Engineer: The target is chorismate mutase from Thermococcus, possibly a single domain of it: MQDRVLKIKELRGEIDRIDEEIIKLLEKRLEVAREIGTLKAAAGLPIIDNEREREVLERAKKFRRIFEAIIAVSRDVQHL

The starting antibody Fv, numbered sequentially along each chain, is: VH: QVQLQESGPGLVAPSQSLSITCTVSGFSLSKSIINWVRQPPGKGLEWLGMILPRGTTVYNSALKSRLSISKDNSKSQVFLKMNSLHTDDTARYYCARSKKRVMDYWGQGTTLTVSS VL: DIVLTQSPASLSASVGETVTITCRASGNIDKYLAWYQQKQGKSPQLLVYYADKLADGVPSRFSGSGSGTQYSLKINSLQPEDFGSYYCQHYNRAPYTFGGGTKLEIK

Here is the predicted structure of the unmutated complex.
Amino acid sequence: MQDRVLKIKELRGEIDRIDEEIIKLLEKRLEVAREIGTLKAAAGLPIIDNEREREVLERAKKFRRIFEAIIAVSRDVQHL
Amino acid sequence: QVQLQESGPGLVAPSQSLSITCTVSGFSLSKSIINWVRQPPGKGLEWLGMILPRGTTVYNSALKSRLSISKDNSKSQVFLKMNSLHTDDTARYYCARSKKRVMDYWGQGTTLTVSS
Amino acid sequence: DIVLTQSPASLSASVGETVTITCRASGNIDKYLAWYQQKQGKSPQLLVYYADKLADGVPSRFSGSGSGTQYSLKINSLQPEDFGSYYCQHYNRAPYTFGGGTKLEIK
Repeated sequence: MQDRVLKIKELRGEIDRIDEEIIKLLEKRLEVAREIGTLKAAAGLPIIDNEREREVLERAKKFRRIFEAIIAVSRDVQHL
Repeated sequence: QVQLQESGPGLVAPSQSLSITCTVSGFSLSKSIINWVRQPPGKGLEWLGMILPRGTTVYNSALKSRLSISKDNSKSQVFLKMNSLHTDDTARYYCARSKKRVMDYWGQGTTLTVSS
Repeated sequence: DIVLTQSPASLSASVGETVTITCRASGNIDKYLAWYQQKQGKSPQLLVYYADKLADGVPSRFSGSGSGTQYSLKINSLQPEDFGSYYCQHYNRAPYTFGGGTKLEIK
């Protein structure tokens, strides 16, 4: 009983560390998206690029729904 | 707390090069856009260009061949360089931070006089 | 490049009056227009962004309006501290050009 509970705590600790890395990568991705949005605005280009978004979603495979949310957040920061 | 301060040579001869330093504090230069703007005596404002957080630059096309903007995040400094100076480049030079694509904090500016 | 034409170039008005400064763009700028105030010997200060949004700390007697190519800055109940120069700037696409300025003098 206690050994299984201790193992669960250890695995949750591993999830927490993985989640920290995911958050760091998402923040970096948003920084890049903001800069792209600034360059698009300066060039008079539209924020939404359907071709690029299709490419990203195709590479995401089983993570497609997660990347749809990431793209939506990225559009929000590019309009700012 | 947000501060920007320009420093430059003050007086420069024609055909020489200009170097102005913008020193910033109270915000992260590595996450910010910095603009350069100049104002000739008694005249209006002219946008010169900007440097983005990751170092990409956008210049006013009228001056692009003579301008260079760079930065050093570790020193919290942004640099404006301009070659082949004319007397028409006599102006007060400002650096300014962007927020929501507009310049919300400006330095006091530094005067450049181009005269023989 | 988008050219901004400000009018008038200069204006005299009394304390308590209401004044309007206009800025016309040579092409559509989609409300990506800011207004700056520059007092004598000082740096410009942001007043309005996105055509009609007041920057933090700006008195409510200032208001911006407009869309497309036509924009205005209105100052209600003019105060002595409002004299100086006013500039519009667009940020629709680079270069981010300024209008020629309006010098506001108090009678």

Where do they meet?

Analyst: Mainly along a helical stretch of the target, from E31 to A42. Heavy CDR-H2 covers target V32, E35, T38 and L39, while light CDR-L3 meets target A42. All structures and outcomes here come from computational prediction, not from measurement.

Engineer: The first step is heavy P53->N, where the proline only grazes target E35. What happens?

Analyst: The modelled interaction gets weaker, so the starting design remains our template, the best so far. The variant has no reliable pose. Proline's rigidity may help shape CDR-H2.

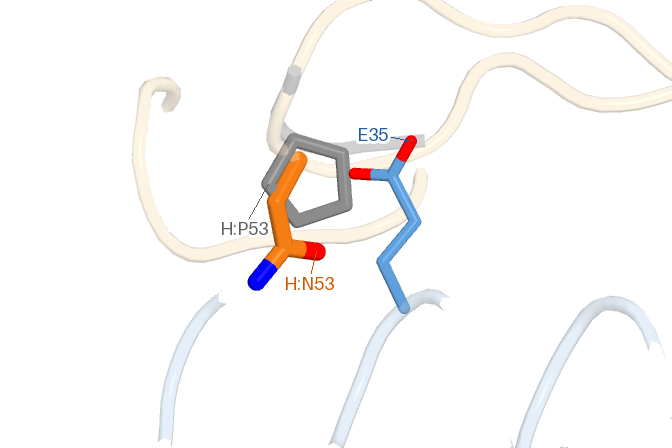
Heavy P53->N beside target E35, with the old side chain gray, the new one orange and target residues blue. Each close-up shows one of several predicted models, with close polar atoms joined by dashes; the discussion ignores those that don't recur across predictions.

Engineer: Heavy R54 rests against target V32 and E35, with a backbone hydrogen bond to E35. What about R54->I?

Analyst: That gives a much weaker modelled interaction, with no dependable placement. Isoleucine branches close to the backbone, which this turn may tolerate poorly.

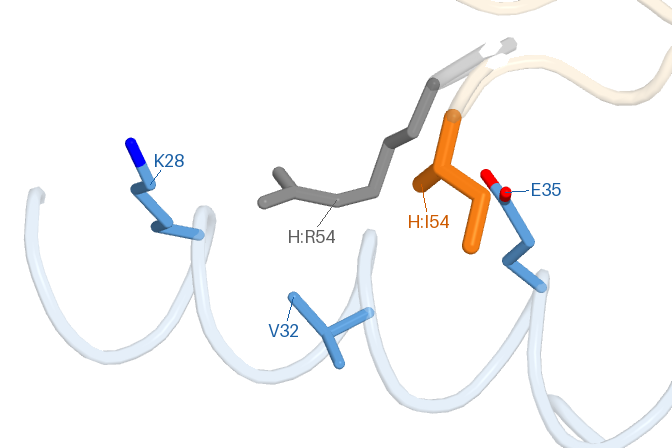
Heavy R54->I overlaid on the template's pose, near target K28, V32 and E35.

Engineer: And heavy R54->L, replacing the same arginine?

Analyst: The modelled interaction strengthens, and this becomes the template. Leucine keeps those contacts and adds target E31, while heavy T56 gains packing and a backbone hydrogen bond with target E35. Heavy K31 loses its salt bridge to target E31, and heavy R101 leaves target L80. Leucine probably suits the nonpolar surface around target V32 without crowding the backbone.

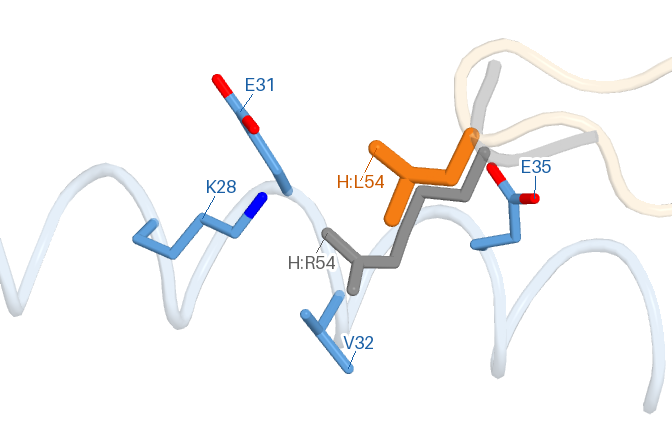
Heavy R54->L with target K28, E31, V32 and E35.

Engineer: In CDR-H3, heavy K100 just brushes target L80. What does K100->D do?

Analyst: The modelled interaction is essentially unchanged, and the template stays. Aspartate makes the same marginal contact, so charge seems to matter little here.

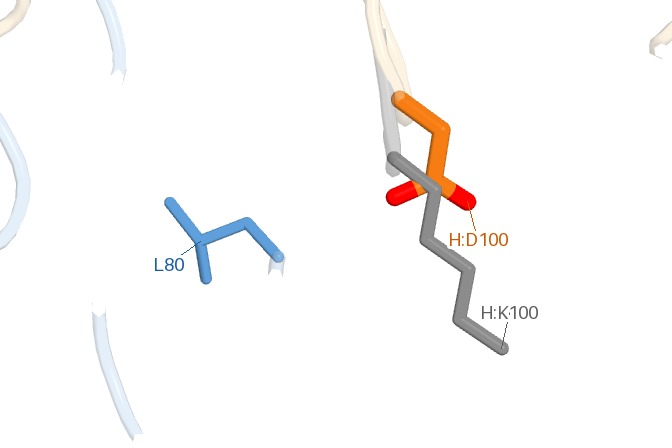
Heavy K100->D near target L80.

Engineer: Take heavy S30->T with heavy T56->S. The former has no steady contact, while T56 hydrogen-bonds to target E35 and lies against it and target L39.

Analyst: Together they strengthen the modelled interaction, and both carry forward. The contacts stay the same, so they don't explain the gain, and neither mutation can be credited alone.

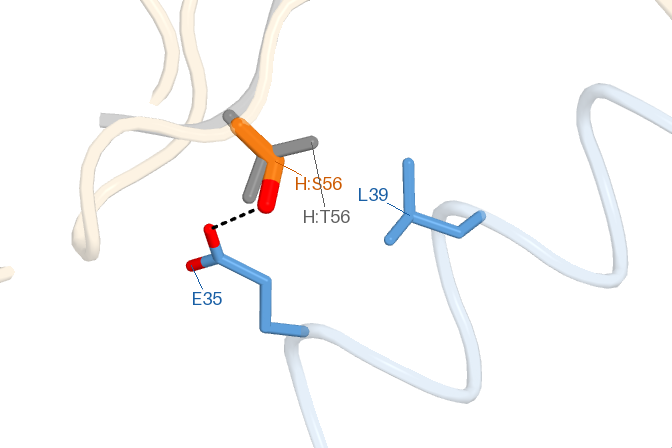
Heavy T56->S with target E35 and L39.

Engineer: This step combines heavy G55->A and R101->Y with light N92->H and R93->P. Heavy G55 has a backbone hydrogen bond to target E35. Heavy R101 touches target A41, light N92 grazes it, and light R93 meets target G44.

Analyst: The modelled interaction becomes much weaker. Heavy A55 keeps the bond, heavy Y101 hydrogen-bonds to target T38, and both new light residues touch target A41. Heavy Y101, light H92 and light Y32 reach target L80, but light Y96 loses target A42. That loss or loop strain may outweigh the added contacts.

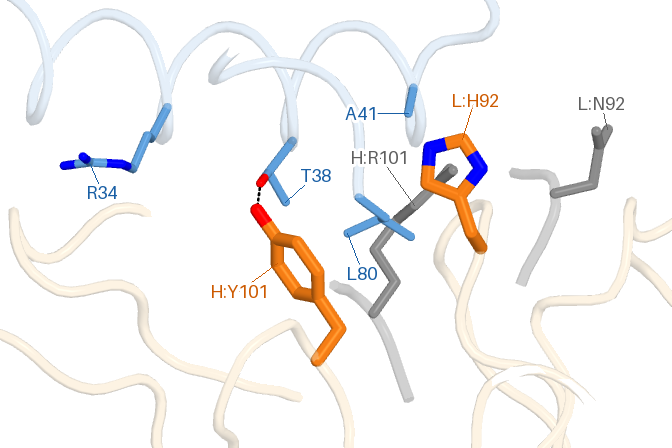
Heavy R101->Y and light N92->H with target R34, T38, A41 and L80.

Engineer: Heavy L54 now lies against target V32 and E35. How does L54->M compare?

Analyst: The modelled interaction holds about level, so leucine stays. Methionine keeps that packing and the backbone bond, and also reaches target E31. A flexible nonpolar chain seems to serve equally well.

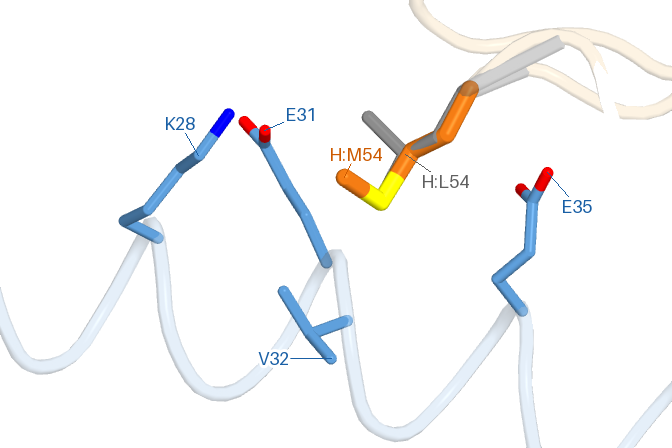
Heavy L54->M with target K28, E31, V32 and E35.

Engineer: What about heavy P53->W, K100->D and R101->L, plus light N92->K? Heavy R101 touches target A41, while the others only skim target E35, L80 and A41, respectively.

Analyst: A stronger modelled interaction puts all four into the template. Heavy W53 lies across target R34, E35 and T38, with a backbone hydrogen bond to E35. Heavy D100 has no steady contact, heavy L101 grazes target T38, and light K92 grazes target A41. The broad indole ring is a plausible contributor, though this step doesn't isolate it.

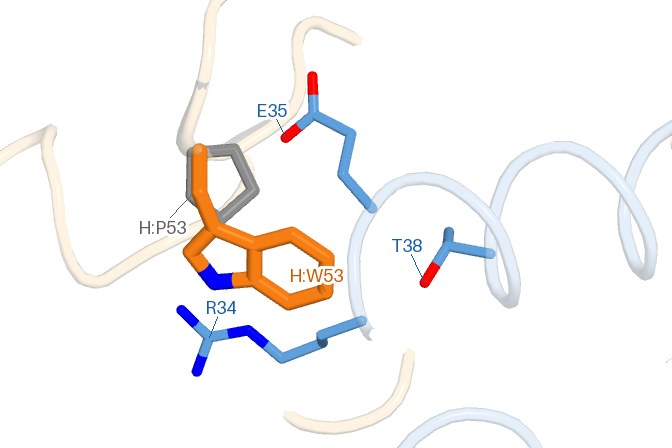
Heavy P53->W with target R34, E35 and T38.

Engineer: Consider heavy W53->P, L54->R and S56->T, with light K92->N. The heavy residues all hydrogen-bond to target E35, and the lysine skims target A41.

Analyst: The modelled interaction weakens sharply, and no trustworthy pose emerges. These reversions restore the starting CDR-H2, which suggests that the remaining CDR-H1 and CDR-H3 mutations cannot sustain the gains alone.

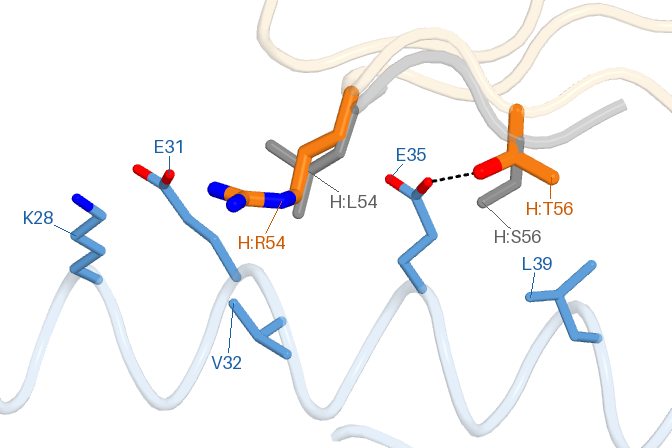
Heavy L54->R and S56->T with target K28, E31, V32, E35 and L39.

Engineer: And heavy G55->A with S56->L? Both old residues hydrogen-bond to target E35, and the serine also touches target L39.

Analyst: The result is a far weaker modelled interaction, with uncertain placement. Leucine removes a hydroxyl suited to the target's carboxylate, and alanine may restrict the turn. Either could be responsible.

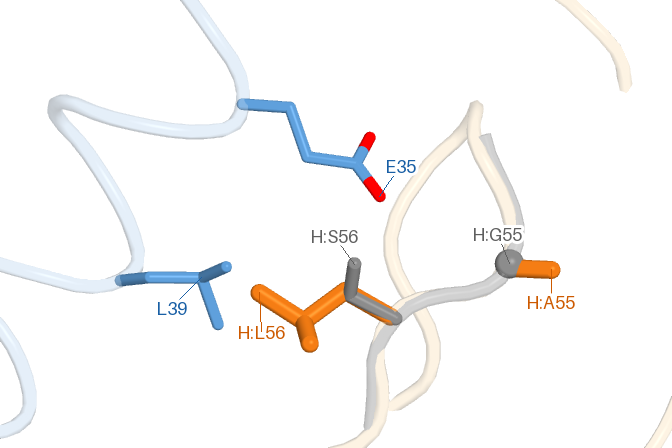
Heavy S56->L and G55->A overlaid on the template's pose, near target E35 and L39.

Engineer: Heavy L52 nestles against target E35, T38 and L39. What comes of L52->I?

Analyst: It weakens the modelled interaction. Isoleucine touches the same residues, so the contacts offer no explanation, though its branching may fit less comfortably.

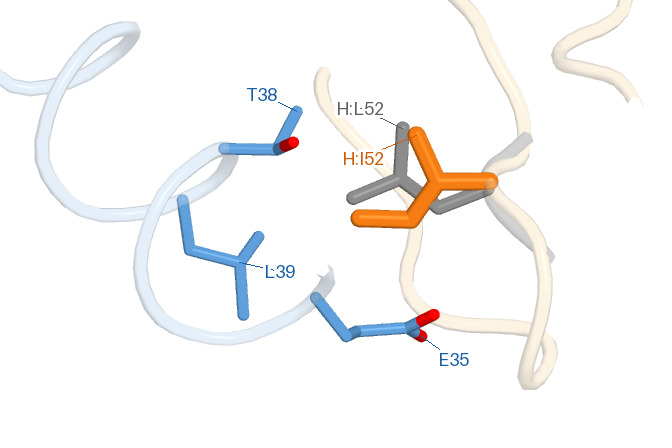
Heavy L52->I with target E35, T38 and L39.

Engineer: Next come heavy W53->Q and L54->W, with light K92->I and R93->L. The heavy pair covers target V32, R34, E35 and T38, while the light pair skims target A41 and meets target G44.

Analyst: The modelled interaction is much weaker, leaving no pose to read contacts from. Glutamine may offer too little surface at heavy 53 and tryptophan too much bulk at heavy 54, but the light mutations could also contribute.

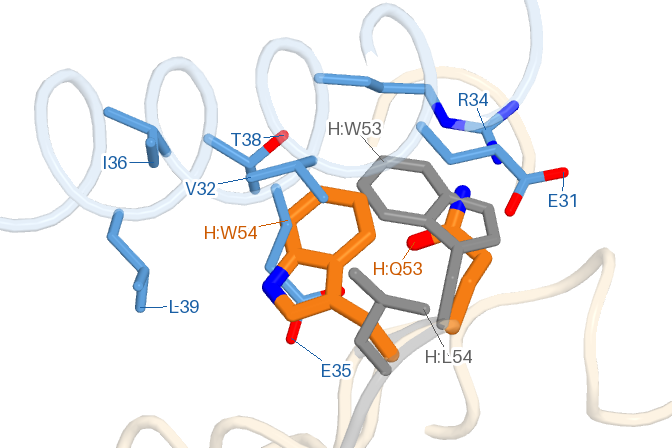
Heavy W53->Q and L54->W overlaid on the template's pose, along the target helix from E31 to L39.

Engineer: How about light K92->F and Y96->W? The lysine grazes target A41, and the tyrosine rests on target A42.

Analyst: That pair makes the modelled interaction weaker. Both new rings keep the old contacts, so the cause is unclear. The extra bulk finds no new partner.

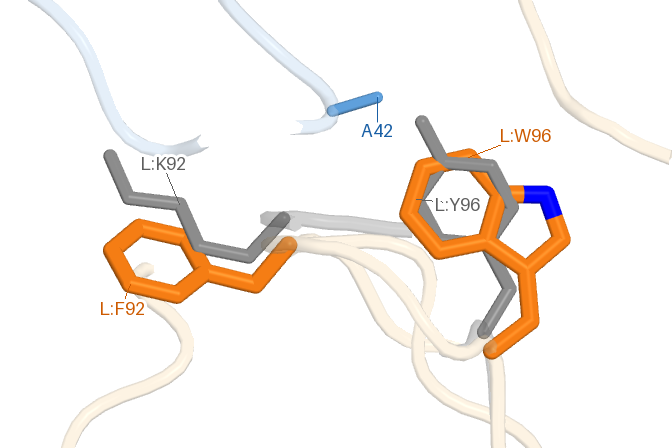
Light Y96->W and K92->F with target A42.

Engineer: Another step joins heavy W53->K, L54->R and S56->G to light R93->Q. The heavy residues surround target E35, and light R93 touches target G44.

Analyst: Here the modelled interaction weakens greatly, with no reliable pose. Positive charges might seem suited to a glutamate, but target K28 and R34 are nearby too. Losing the ring, the leucine and the hydroxyl probably costs more than charge could repay.

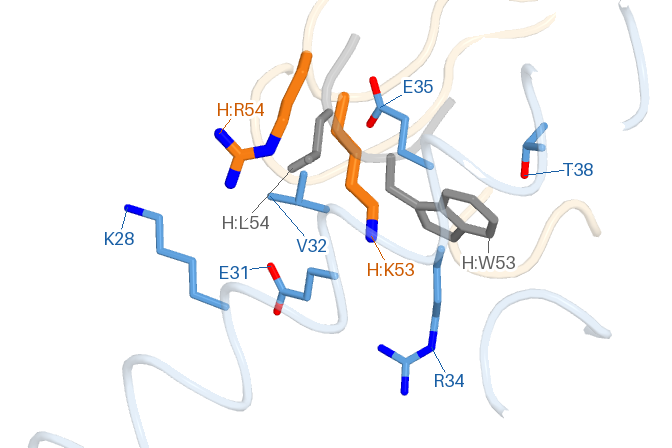
Heavy L54->R and W53->K with target K28, E31, V32, R34, E35 and T38.

Engineer: What follows from heavy L52->W with light A94->L? The leucine touches target E35, T38 and L39. The alanine sits against target A42, and their backbones share a hydrogen bond.

Analyst: A much weaker modelled interaction follows, and the antibody cannot be placed with confidence. Both positions lie against the helix, where larger side chains may not fit.

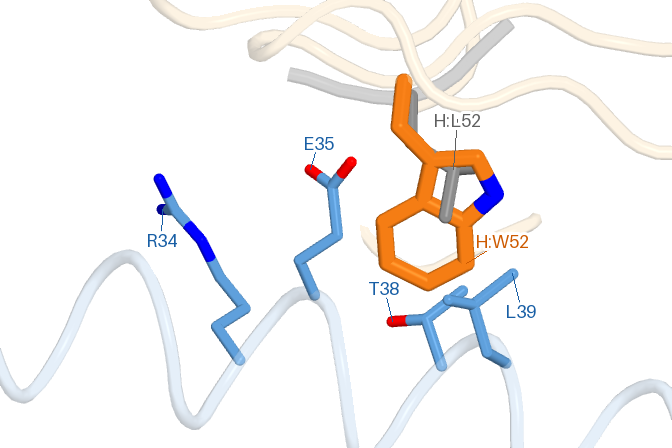
Heavy L52->W overlaid on the template's pose, near target R34, E35, T38 and L39.

Engineer: And heavy L54->F with light A94->G, where the leucine meets target V32 and E35 and the alanine meets target A42?

Analyst: The modelled interaction again gets far weaker, without a dependable pose. The ring may be too bulky, or glycine may sacrifice packing and loosen CDR-L3.

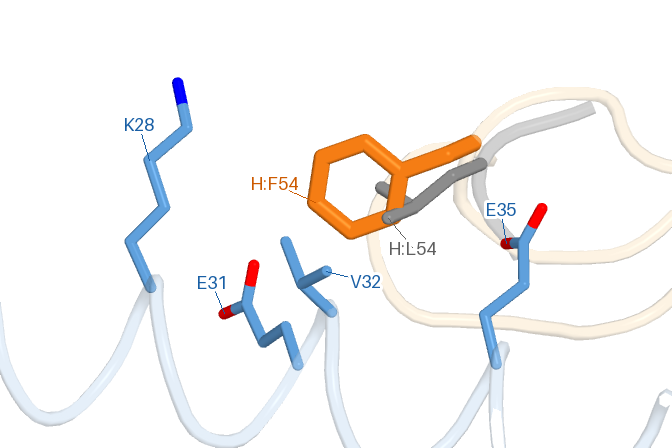
Heavy L54->F with target K28, E31, V32 and E35.

Engineer: Which design comes out best overall?

Analyst: The template carrying heavy S30->T, P53->W, R54->L, T56->S, K100->D and R101->L, plus light N92->K. Its modelled interaction is far stronger than the starting design's, with moderate confidence in the predicted interface. Its sequence is: VH: QVQLQESGPGLVAPSQSLSITCTVSGFSLTKSIINWVRQPPGKGLEWLGMILWLGSTVYNSALKSRLSISKDNSKSQVFLKMNSLHTDDTARYYCARSKDLVMDYWGQGTTLTVSS VL: DIVLTQSPASLSASVGETVTITCRASGNIDKYLAWYQQKQGKSPQLLVYYADKLADGVPSRFSGSGSGTQYSLKINSLQPEDFGSYYCQHYKRAPYTFGGGTKLEIK

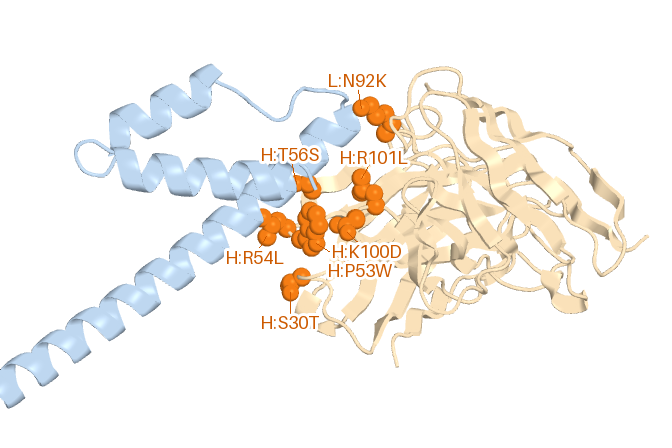
The final complex, with the target pale blue, the antibody pale orange and side chains that differ from the start as orange spheres.

Engineer: What does this target want from a binder?

Analyst: The predictions favor a CDR-H2 that surrounds target E35 with backbone hydrogen bonds from heavy 53 to 56, flanked by nonpolar packing. They prefer leucine at heavy 52 and leucine or methionine at heavy 54. Tryptophan at heavy 53, glycine at 55 and a small hydroxyl side chain at 56 also appear suitable, though that evidence comes from combined mutations. Farther along, light A94, light Y96 and heavy V58 enclose target A42, while light R93 meets target G44.

The predictions disfavor isoleucine at heavy 52 or 54 and asparagine at heavy 53. Less certainly, they argue against aromatic rings at heavy 52 or 54, positive charges at heavy 53 and 54, and resizing light A94 or Y96. They favor preserving the fit around target E35 and A42 over adding contacts elsewhere.